Side-chain substitutions in an antibody Fv directed at TusB

The target was the sulfurtransferase complex subunit TusB from Candidatus Lokiarchaeota. Its site combined helices, strands and loops, with charged side chains scattered among hydrophobic patches. All structures and outcomes here were computed, and none was measured in a laboratory.

Target sequence: MQEKKKIVYLYGFSHTNDAKFDILFEIIQEHSQLNIDMIIIFLHDGVIGTSKRTLTTEKLRNLLNLPISVYALIPDIKARGMDPKTLNDKVKGIGYDQLVDVLVESEKIVSWM

Starting heavy and light variable domains: VH: QVQLVQSGAEVKKPGASVKVSCKASGYSIRLFDLSWVRQAPGQGLEWMGVIRAGESTHYAQKLQGRVTMTTDTSTSTAYMELRSLRSDDTAVYYCARDVNFNANVWGQGTTVTVSS VL: DIQMTQSPSSLSASVGDRVTITCRASEDDDIEVSWYQQKPGKAPKLLIYANKYLWTGVPSRFSGSGSGTDFTLTISSLQPEDFATYYCQQNRLPLTFGQGTKLEIK

Backbone model:
Amino acid sequence: MQEKKKIVYLYGFSHTNDAKFDILFEIIQEHSQLNIDMIIIFLHDGVIGTSKRTLTTEKLRNLLNLPISVYALIPDIKARGMDPKTLNDKVKGIGYDQLVDVLVESEKIVSWM
Amino acid sequence: QVQLVQSGAEVKKPGASVKVSCKASGYSIRLFDLSWVRQAPGQGLEWMGVIRAGESTHYAQKLQGRVTMTTDTSTSTAYMELRSLRSDDTAVYYCARDVNFNANVWGQGTTVTVSS
Amino acid sequence: DIQMTQSPSSLSASVGDRVTITCRASEDDDIEVSWYQQKPGKAPKLLIYANKYLWTGVPSRFSGSGSGTDFTLTISSLQPEDFATYYCQQNRLPLTFGQGTKLEIK
Repeated sequence: MQEKKKIVYLYGFSHTNDAKFDILFEIIQEHSQLNIDMIIIFLHDGVIGTSKRTLTTEKLRNLLNLPISVYALIPDIKARGMDPKTLNDKVKGIGYDQLVDVLVESEKIVSWM
Repeated sequence: QVQLVQSGAEVKKPGASVKVSCKASGYSIRLFDLSWVRQAPGQGLEWMGVIRAGESTHYAQKLQGRVTMTTDTSTSTAYMELRSLRSDDTAVYYCARDVNFNANVWGQGTTVTVSS
Repeated sequence: DIQMTQSPSSLSASVGDRVTITCRASEDDDIEVSWYQQKPGKAPKLLIYANKYLWTGVPSRFSGSGSGTDFTLTISSLQPEDFATYYCQQNRLPLTFGQGTKLEIK
């Protein structure tokens, strides 16, 4: 039985960079209507704004409402003084071992860093 | 092609435990959340909890302390164990693959009967 | 915890009718709603996610709307196969379903 295709987006920019985030959103939205499993991993500055302690931007809120899996890299969260326990409910914290697993199993990896 | 196949029906006495399995195929179980939902006879759907990728769990408050959700990635199988069974735990138990809290693929259901 | 109240609890309608089912959340915690259809003896099926988006393969006669605490599912022209029970579900942990709306075809 052949597994469903998986595409992983690594996103490392602050969400206030509207042009890059807007393009990502449009690509993800279009692909979420296909038979493709979509995964976004926030890392570097991309983890900023994923805490439920901060006001979630409209753009991030819209992305998080798509039927996609969203991760944030815990080491990058901690390096920025954030608490992984306060992550938005729709964002899953992962470590390096889980990051490697996702990358190894994915058919396509698209890096926005 | 994504499919969830659950273990067969169970009959239990009050105070016992039940462990329902949910075998996933067509996707990598470790990359997606899997939720459990139950439905008592003639009643609505009741969310029981979710085991998230990375194996963190969140349970409905009324089940906290009685339920354990796990995965075995080597067999691509999720498990839900409910302990200290009561007659009002009689229900059909479903597993479902969650994508951002949307249950887009469901198992066929497992009937658990707890005789009082 | 956020409670979801569906109305009506049951509804009778004829083929071709426009049907509207509502859900109200007990609080506005930036929630969004999914809608599910369940036929007797079957697992639920996802119809609508994030208040208004159709899931793949769902007929266009289904639509969703709402924000804040008030959400609706609409069937624009009821078909015989739409006889089922409908559930809303809100998306904040712990997730909760509405109590369901049984739709009966006259």

Numbering runs sequentially along each chain rather than by an antibody scheme. Binder residues are marked heavy or light, and all others belong to the target.

1. Heavy Y27W was predicted to destabilize the complex relative to the starting design, and was dropped. Heavy Tyr27, in CDR-H1, had only grazed target Glu3, and the mutant could not be placed reliably. So faint a contact does not explain the loss, although the larger indole may have disturbed the loop.

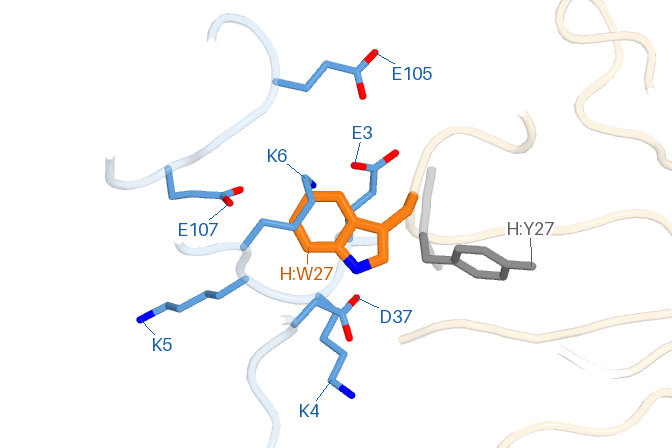
Heavy Y27W is overlaid on the earlier pose near target Glu3, Lys4 and Lys6, with the old side chain gray, the new one orange and target residues blue. Only one of the repeated predictions is pictured each time, with dashes for its possible hydrogen bonds; some don't hold up in repeat predictions, and the text doesn't count them.

2. For heavy F32K/R52Y/V99S, the predicted effect was strongly negative, and the starting design was retained. Heavy Phe32 had rested against target Asp37, heavy Arg52 had hydrogen-bonded to the Asp89 backbone, and heavy Val99 had covered Pro67 and Ile68. No dependable binding mode emerged. Altering all three heavy CDRs probably removed too much support, but no substitution could be singled out.

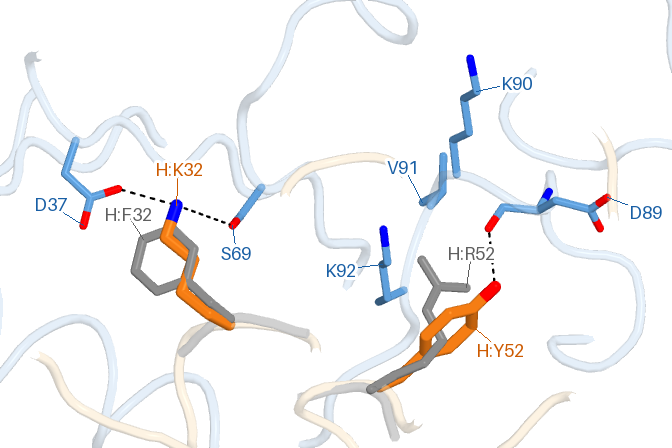
Heavy F32K and R52Y are shown with target Asp37, Asp89 and Lys92.

3. Light I31T was predicted to stabilize the complex and gave the best design so far. Neither side chain at this CDR-L1 position touched the target consistently. Elsewhere, light Tyr49 lost its hydrogen bond to Gln33 and light Arg92 its salt bridge with Asp89. The contacts therefore did not explain the gain, which may have arisen within the loop.

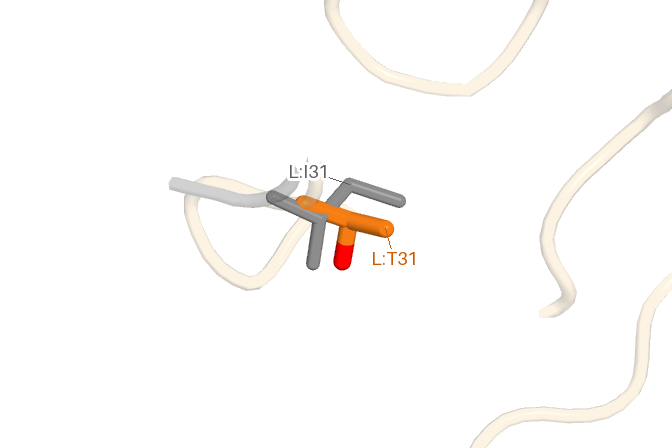
Light I31T is shown, with no target residue close enough to be drawn.

4. Light Y49L had a large negative predicted effect and was discarded. Light Tyr49, a framework residue, had lain against target Pro67, whereas the mutant had no well-defined position on the target. Aromatic rings stack well on proline, and the shorter, branched leucine probably could not replace that flat surface.

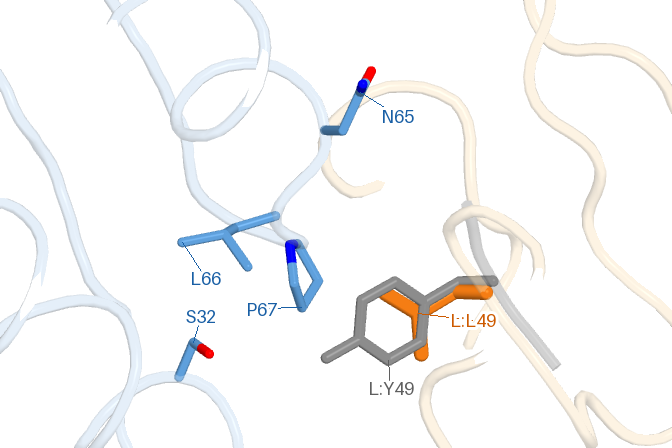
Light Y49L is shown beside target Leu66 and Pro67.

5. With heavy S28A/N102H and light D30G/E32S, the predicted effect was neutral, so the best design so far stood. The substitutions removed a hydrogen bond from heavy Ser28 to Glu105, a salt bridge from light Asp30 to Arg61, and a hydrogen bond from light Glu32 to Asn65. In exchange, heavy His102 bonded to the Asn65 backbone and met Pro67. Either the changes offset one another or the lost bonds had contributed little.

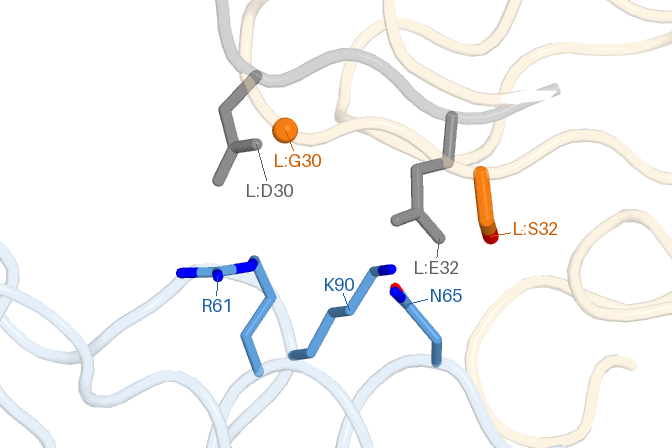
Light E32S and D30G are shown with target Arg61, Asn65 and Lys90.

6. Heavy Y27R with light E32P/R92F was predicted to destabilize the complex severely and was rejected. Heavy Tyr27 and light Arg92 had only brushed the target, while light Glu32 had hydrogen-bonded to Asn65. The mutant's placement was uncertain. Since serine had been accommodated at light position 32, backbone restriction by proline was a likelier culprit than the lost bond, though heavy position 27 had also proved sensitive.

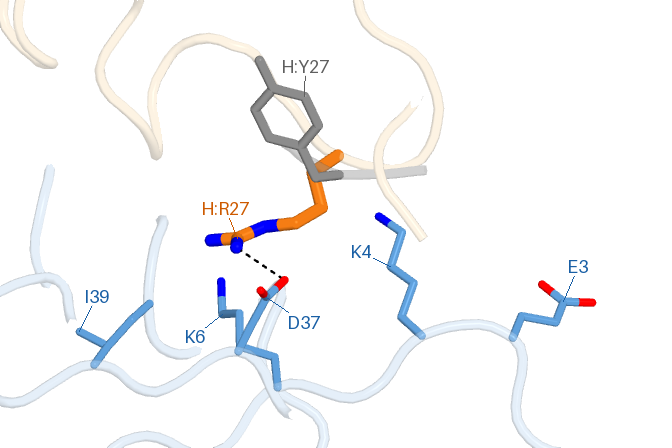
Heavy Y27R is shown near target Glu3, Lys4 and Asp37.

7. The predicted effect of heavy N100D/N102V was sharply negative, and neither substitution was kept. In CDR-H3, heavy Asn100 had hydrogen-bonded to the backbone of target Leu64 and Leu66, while heavy Asn102 had scarcely reached Pro67. No reliable complex was obtained. Aspartate lacks the amide hydrogens that asparagine can donate to backbone carbonyls, a plausible cause that this pair did not isolate.

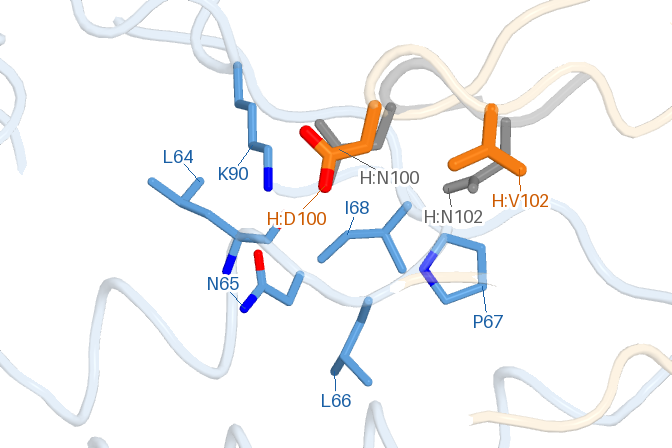
Heavy N100D/N102V is overlaid on the earlier pose near target Leu64, Leu66 and Pro67.

8. Heavy R30K with light D30Y had a positive predicted effect, and both were carried forward. Heavy Lys30 preserved the arginine's salt bridge with Glu105 and added another with Asp101, complementing this acidic helix. Light Tyr30 gave up the bridge to Arg61 and only skimmed Arg53 and Arg61, while light Arg92 regained its bridge to Asp89. Better charge pairing may have accounted for the gain.

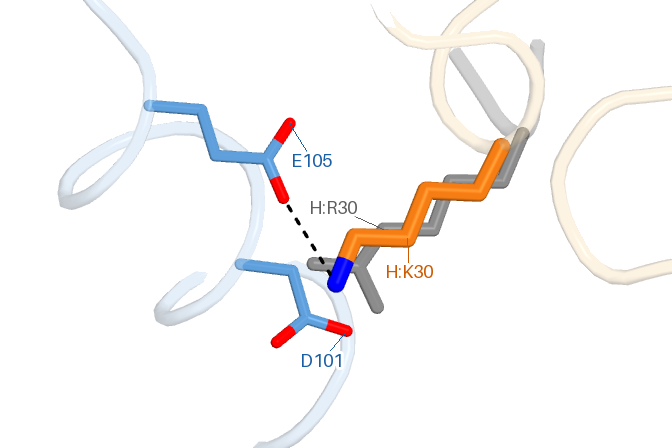
Heavy R30K is shown with target Asp101 and Glu105.

9. Light Y30K/Y49F/L93N was predicted to destabilize the complex and was set aside. Light Lys30 pressed against the similarly charged Arg61, and light Asn93 lost the main-chain hydrogen bond that leucine had made to Asp89. Light Phe49 still covered Pro67 and reached Ser32 and Gln33, but heavy Phe101 left Asp89. Charge repulsion and a looser hold on Asp89 were both possible causes.

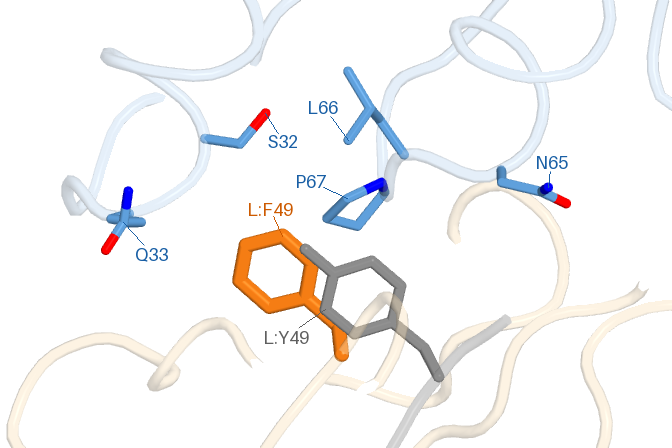
Light Y49F is shown with target Ser32, Gln33 and Pro67.

10. Heavy G26R/S28R/F32P with light L93I produced a strongly negative predicted effect and went no further. Heavy Gly26 had bonded backbone to backbone with Lys4, heavy Ser28 had bonded to Glu105, heavy Phe32 had contacted Asp37, and light Leu93 had bonded to Asp89. The mutant lacked a convincing binding mode. Removing a glycine and introducing a proline may have distorted CDR-H1.

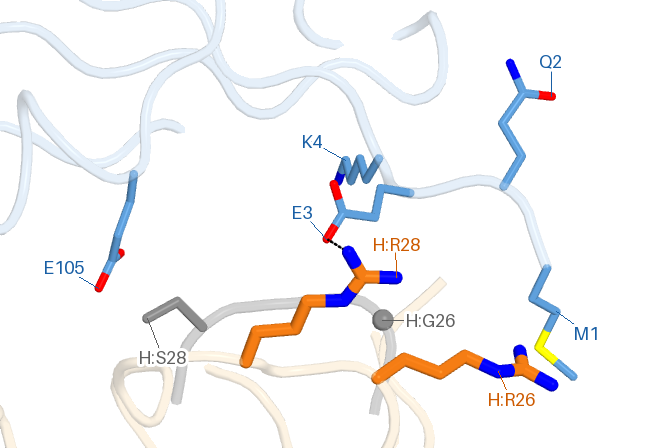
Heavy G26R and S28R are shown near target Glu3, Lys4 and Glu105.

11. Heavy L31F/G54T with light E32A was predicted to stabilize the complex and became the best design so far. Heavy Phe31 kept leucine's contacts with Lys6, Val102 and Glu105, extended to Asp101, and bonded through its backbone to Ser69 as well as Tyr71. Heavy Thr54 gained contact with Lys92. Light Ala32 stayed against Asn65 but lost a salt bridge with Lys90, and heavy Lys30 released Asp101. Fuller packing apparently outweighed the lost ion pairs.

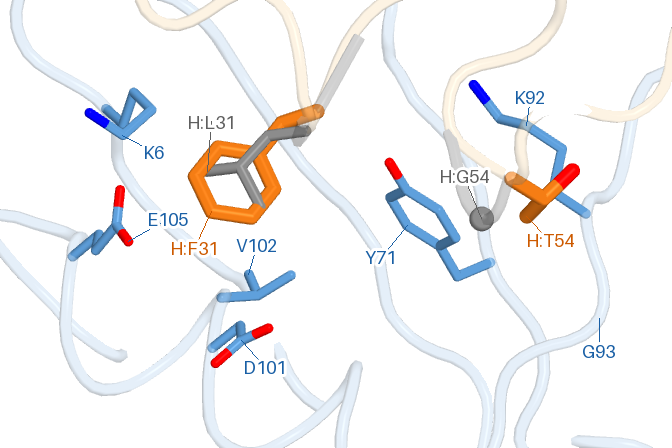
Heavy L31F/G54T is shown with target Lys6, Tyr71, Lys92 and Val102.

12. For heavy R52D with light Y49E/R92W, the predicted effect was very negative, and the mutant was discarded. Heavy Asp52 removed a like-charge pairing with Lys92 but lost the bond to the Asp89 backbone. Light Glu49 touched Pro67 without tyrosine's contacts to Gln29 and Leu66. Light Trp92 traded the Asp89 salt bridge for contacts with Leu64, Asn65, Asn88 and Lys90. The Fv shifted, and heavy Gly26 parted from Lys4, suggesting that local gains came at the expense of the overall fit.

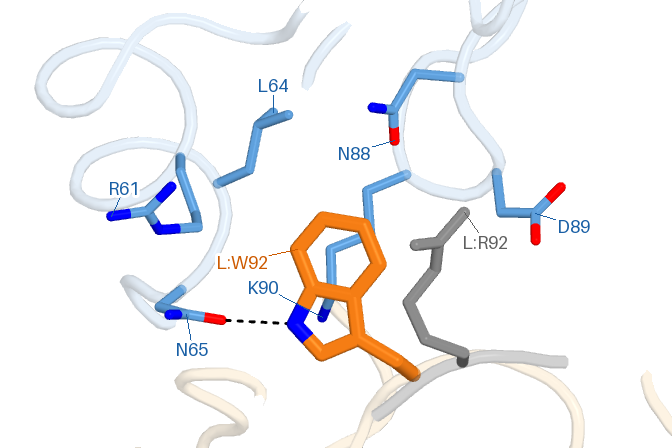
Light R92W is shown with target Leu64, Asn65, Asp89 and Lys90.

13. Heavy S28K/K30N/F31Y with light N91Q was predicted to destabilize the complex and was not retained. Heavy Lys28 merely grazed Glu3, and heavy Asn30 could not form the Glu105 salt bridge. Heavy Tyr31 lost Asp101, Val102 and the backbone bonds to Ser69 and Tyr71, perhaps because its hydroxyl did not fit. Light Gln91 bonded to Lys90 instead of Asn65. With the heavy Gly26 bond to Lys4 also gone, CDR-H1 appeared to have loosened.

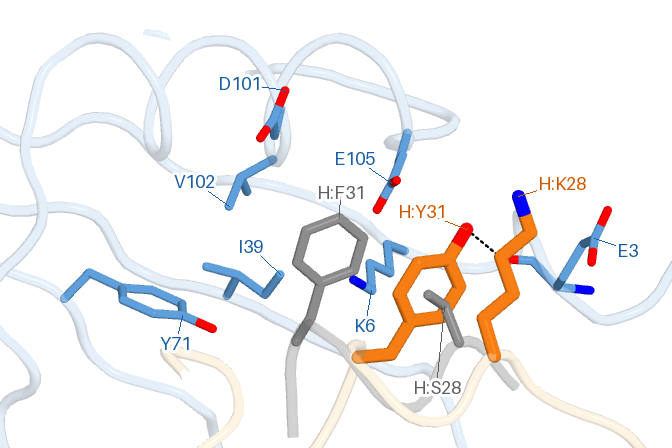
Heavy F31Y and S28K are shown with target Glu3, Lys6, Val102 and Glu105.

14. The predicted effect of heavy S28A/I29F/N102I with light R92Y was positive, and all were adopted. Heavy Ala28 settled against Lys6, heavy Ile102 offered Pro67 a nonpolar partner, and heavy Phe29 made no lasting target contact. Light Tyr92 surrendered the Asp89 salt bridge but lay against Arg53 and Lys90, removing a positive charge near the latter. Light Asp29 gained a bridge to Arg53, and heavy Phe31 reached Ile39. Improved packing and reduced repulsion may both have helped.

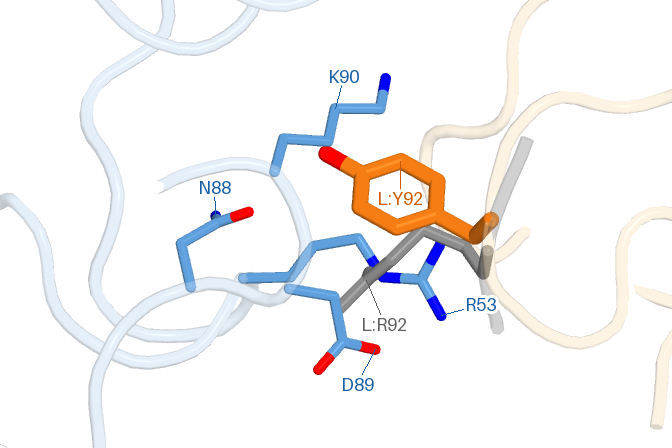
Light R92Y is shown with target Arg53, Asp89 and Lys90.

15. Heavy N100H with light Y30Q/Y92W was predicted to destabilize the complex greatly and was dropped. Heavy His100 kept the bonds to the Leu64 and Leu66 backbone and added others to Ile68 and Lys90, while light Gln30 still touched Arg61. Light Trp92, however, left Arg53 for Asn88, and light Asn91 lost Asn65 and Lys90. Crowding around Lys90 was a possible cause, so additional contacts did not guarantee a better predicted fit.

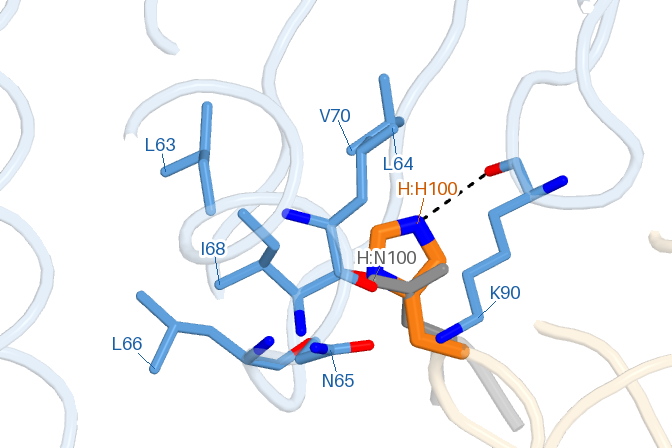
Heavy N100H is shown with target Leu64, Leu66, Ile68 and Lys90.

Mutant 14 was the best overall, with a confidently modelled interface and a large predicted improvement over the start. It carried heavy S28A/I29F/R30K/L31F/G54T/N102I and light D30Y/I31T/E32A/R92Y.

Final sequences: VH: QVQLVQSGAEVKKPGASVKVSCKASGYAFKFFDLSWVRQAPGQGLEWMGVIRATESTHYAQKLQGRVTMTTDTSTSTAYMELRSLRSDDTAVYYCARDVNFIANVWGQGTTVTVSS VL: DIQMTQSPSSLSASVGDRVTITCRASEDDYTAVSWYQQKPGKAPKLLIYANKYLWTGVPSRFSGSGSGTDFTLTISSLQPEDFATYYCQQNYLPLTFGQGTKLEIK

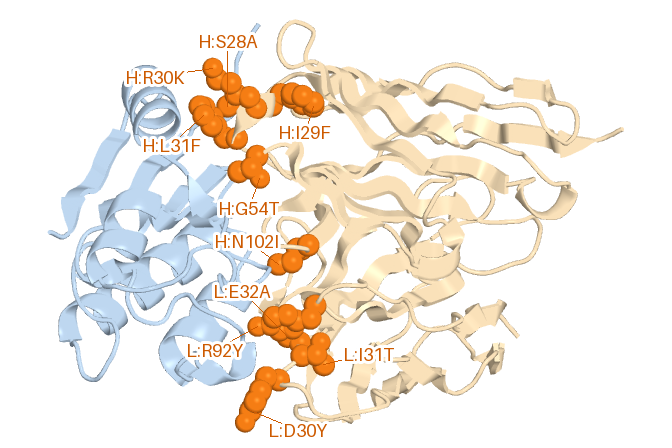
The final complex is shown with the target pale blue, the binder pale orange and side chains that differ from the start as orange spheres.

Against TusB, the predictions favored a CDR-H1 with heavy Gly26 beside target Lys4, a positive charge at heavy 30 for Glu105, and phenylalanines at heavy 31 and 32 around Ile39. They favored the small amide of heavy Asn100 at the Leu64 and Leu66 backbone, and nonpolar cover for Pro67 from heavy Val99 and Ile102 and light Tyr49 and Trp55. Heavy Asp33 and Arg97 supplied opposite charges for Lys92 and Asp37, heavy Arg52 held the Asp89 backbone, and light Tyr92 suited Arg53 and Lys90.

The clearest substitutions to avoid were leucine at light 49 and tryptophan at heavy 27, each tested alone. Prolines at position 32 of either chain, replacements of heavy Asn100 and tryptophan at light 92 were disfavored only in combinations, so their individual effects remained uncertain.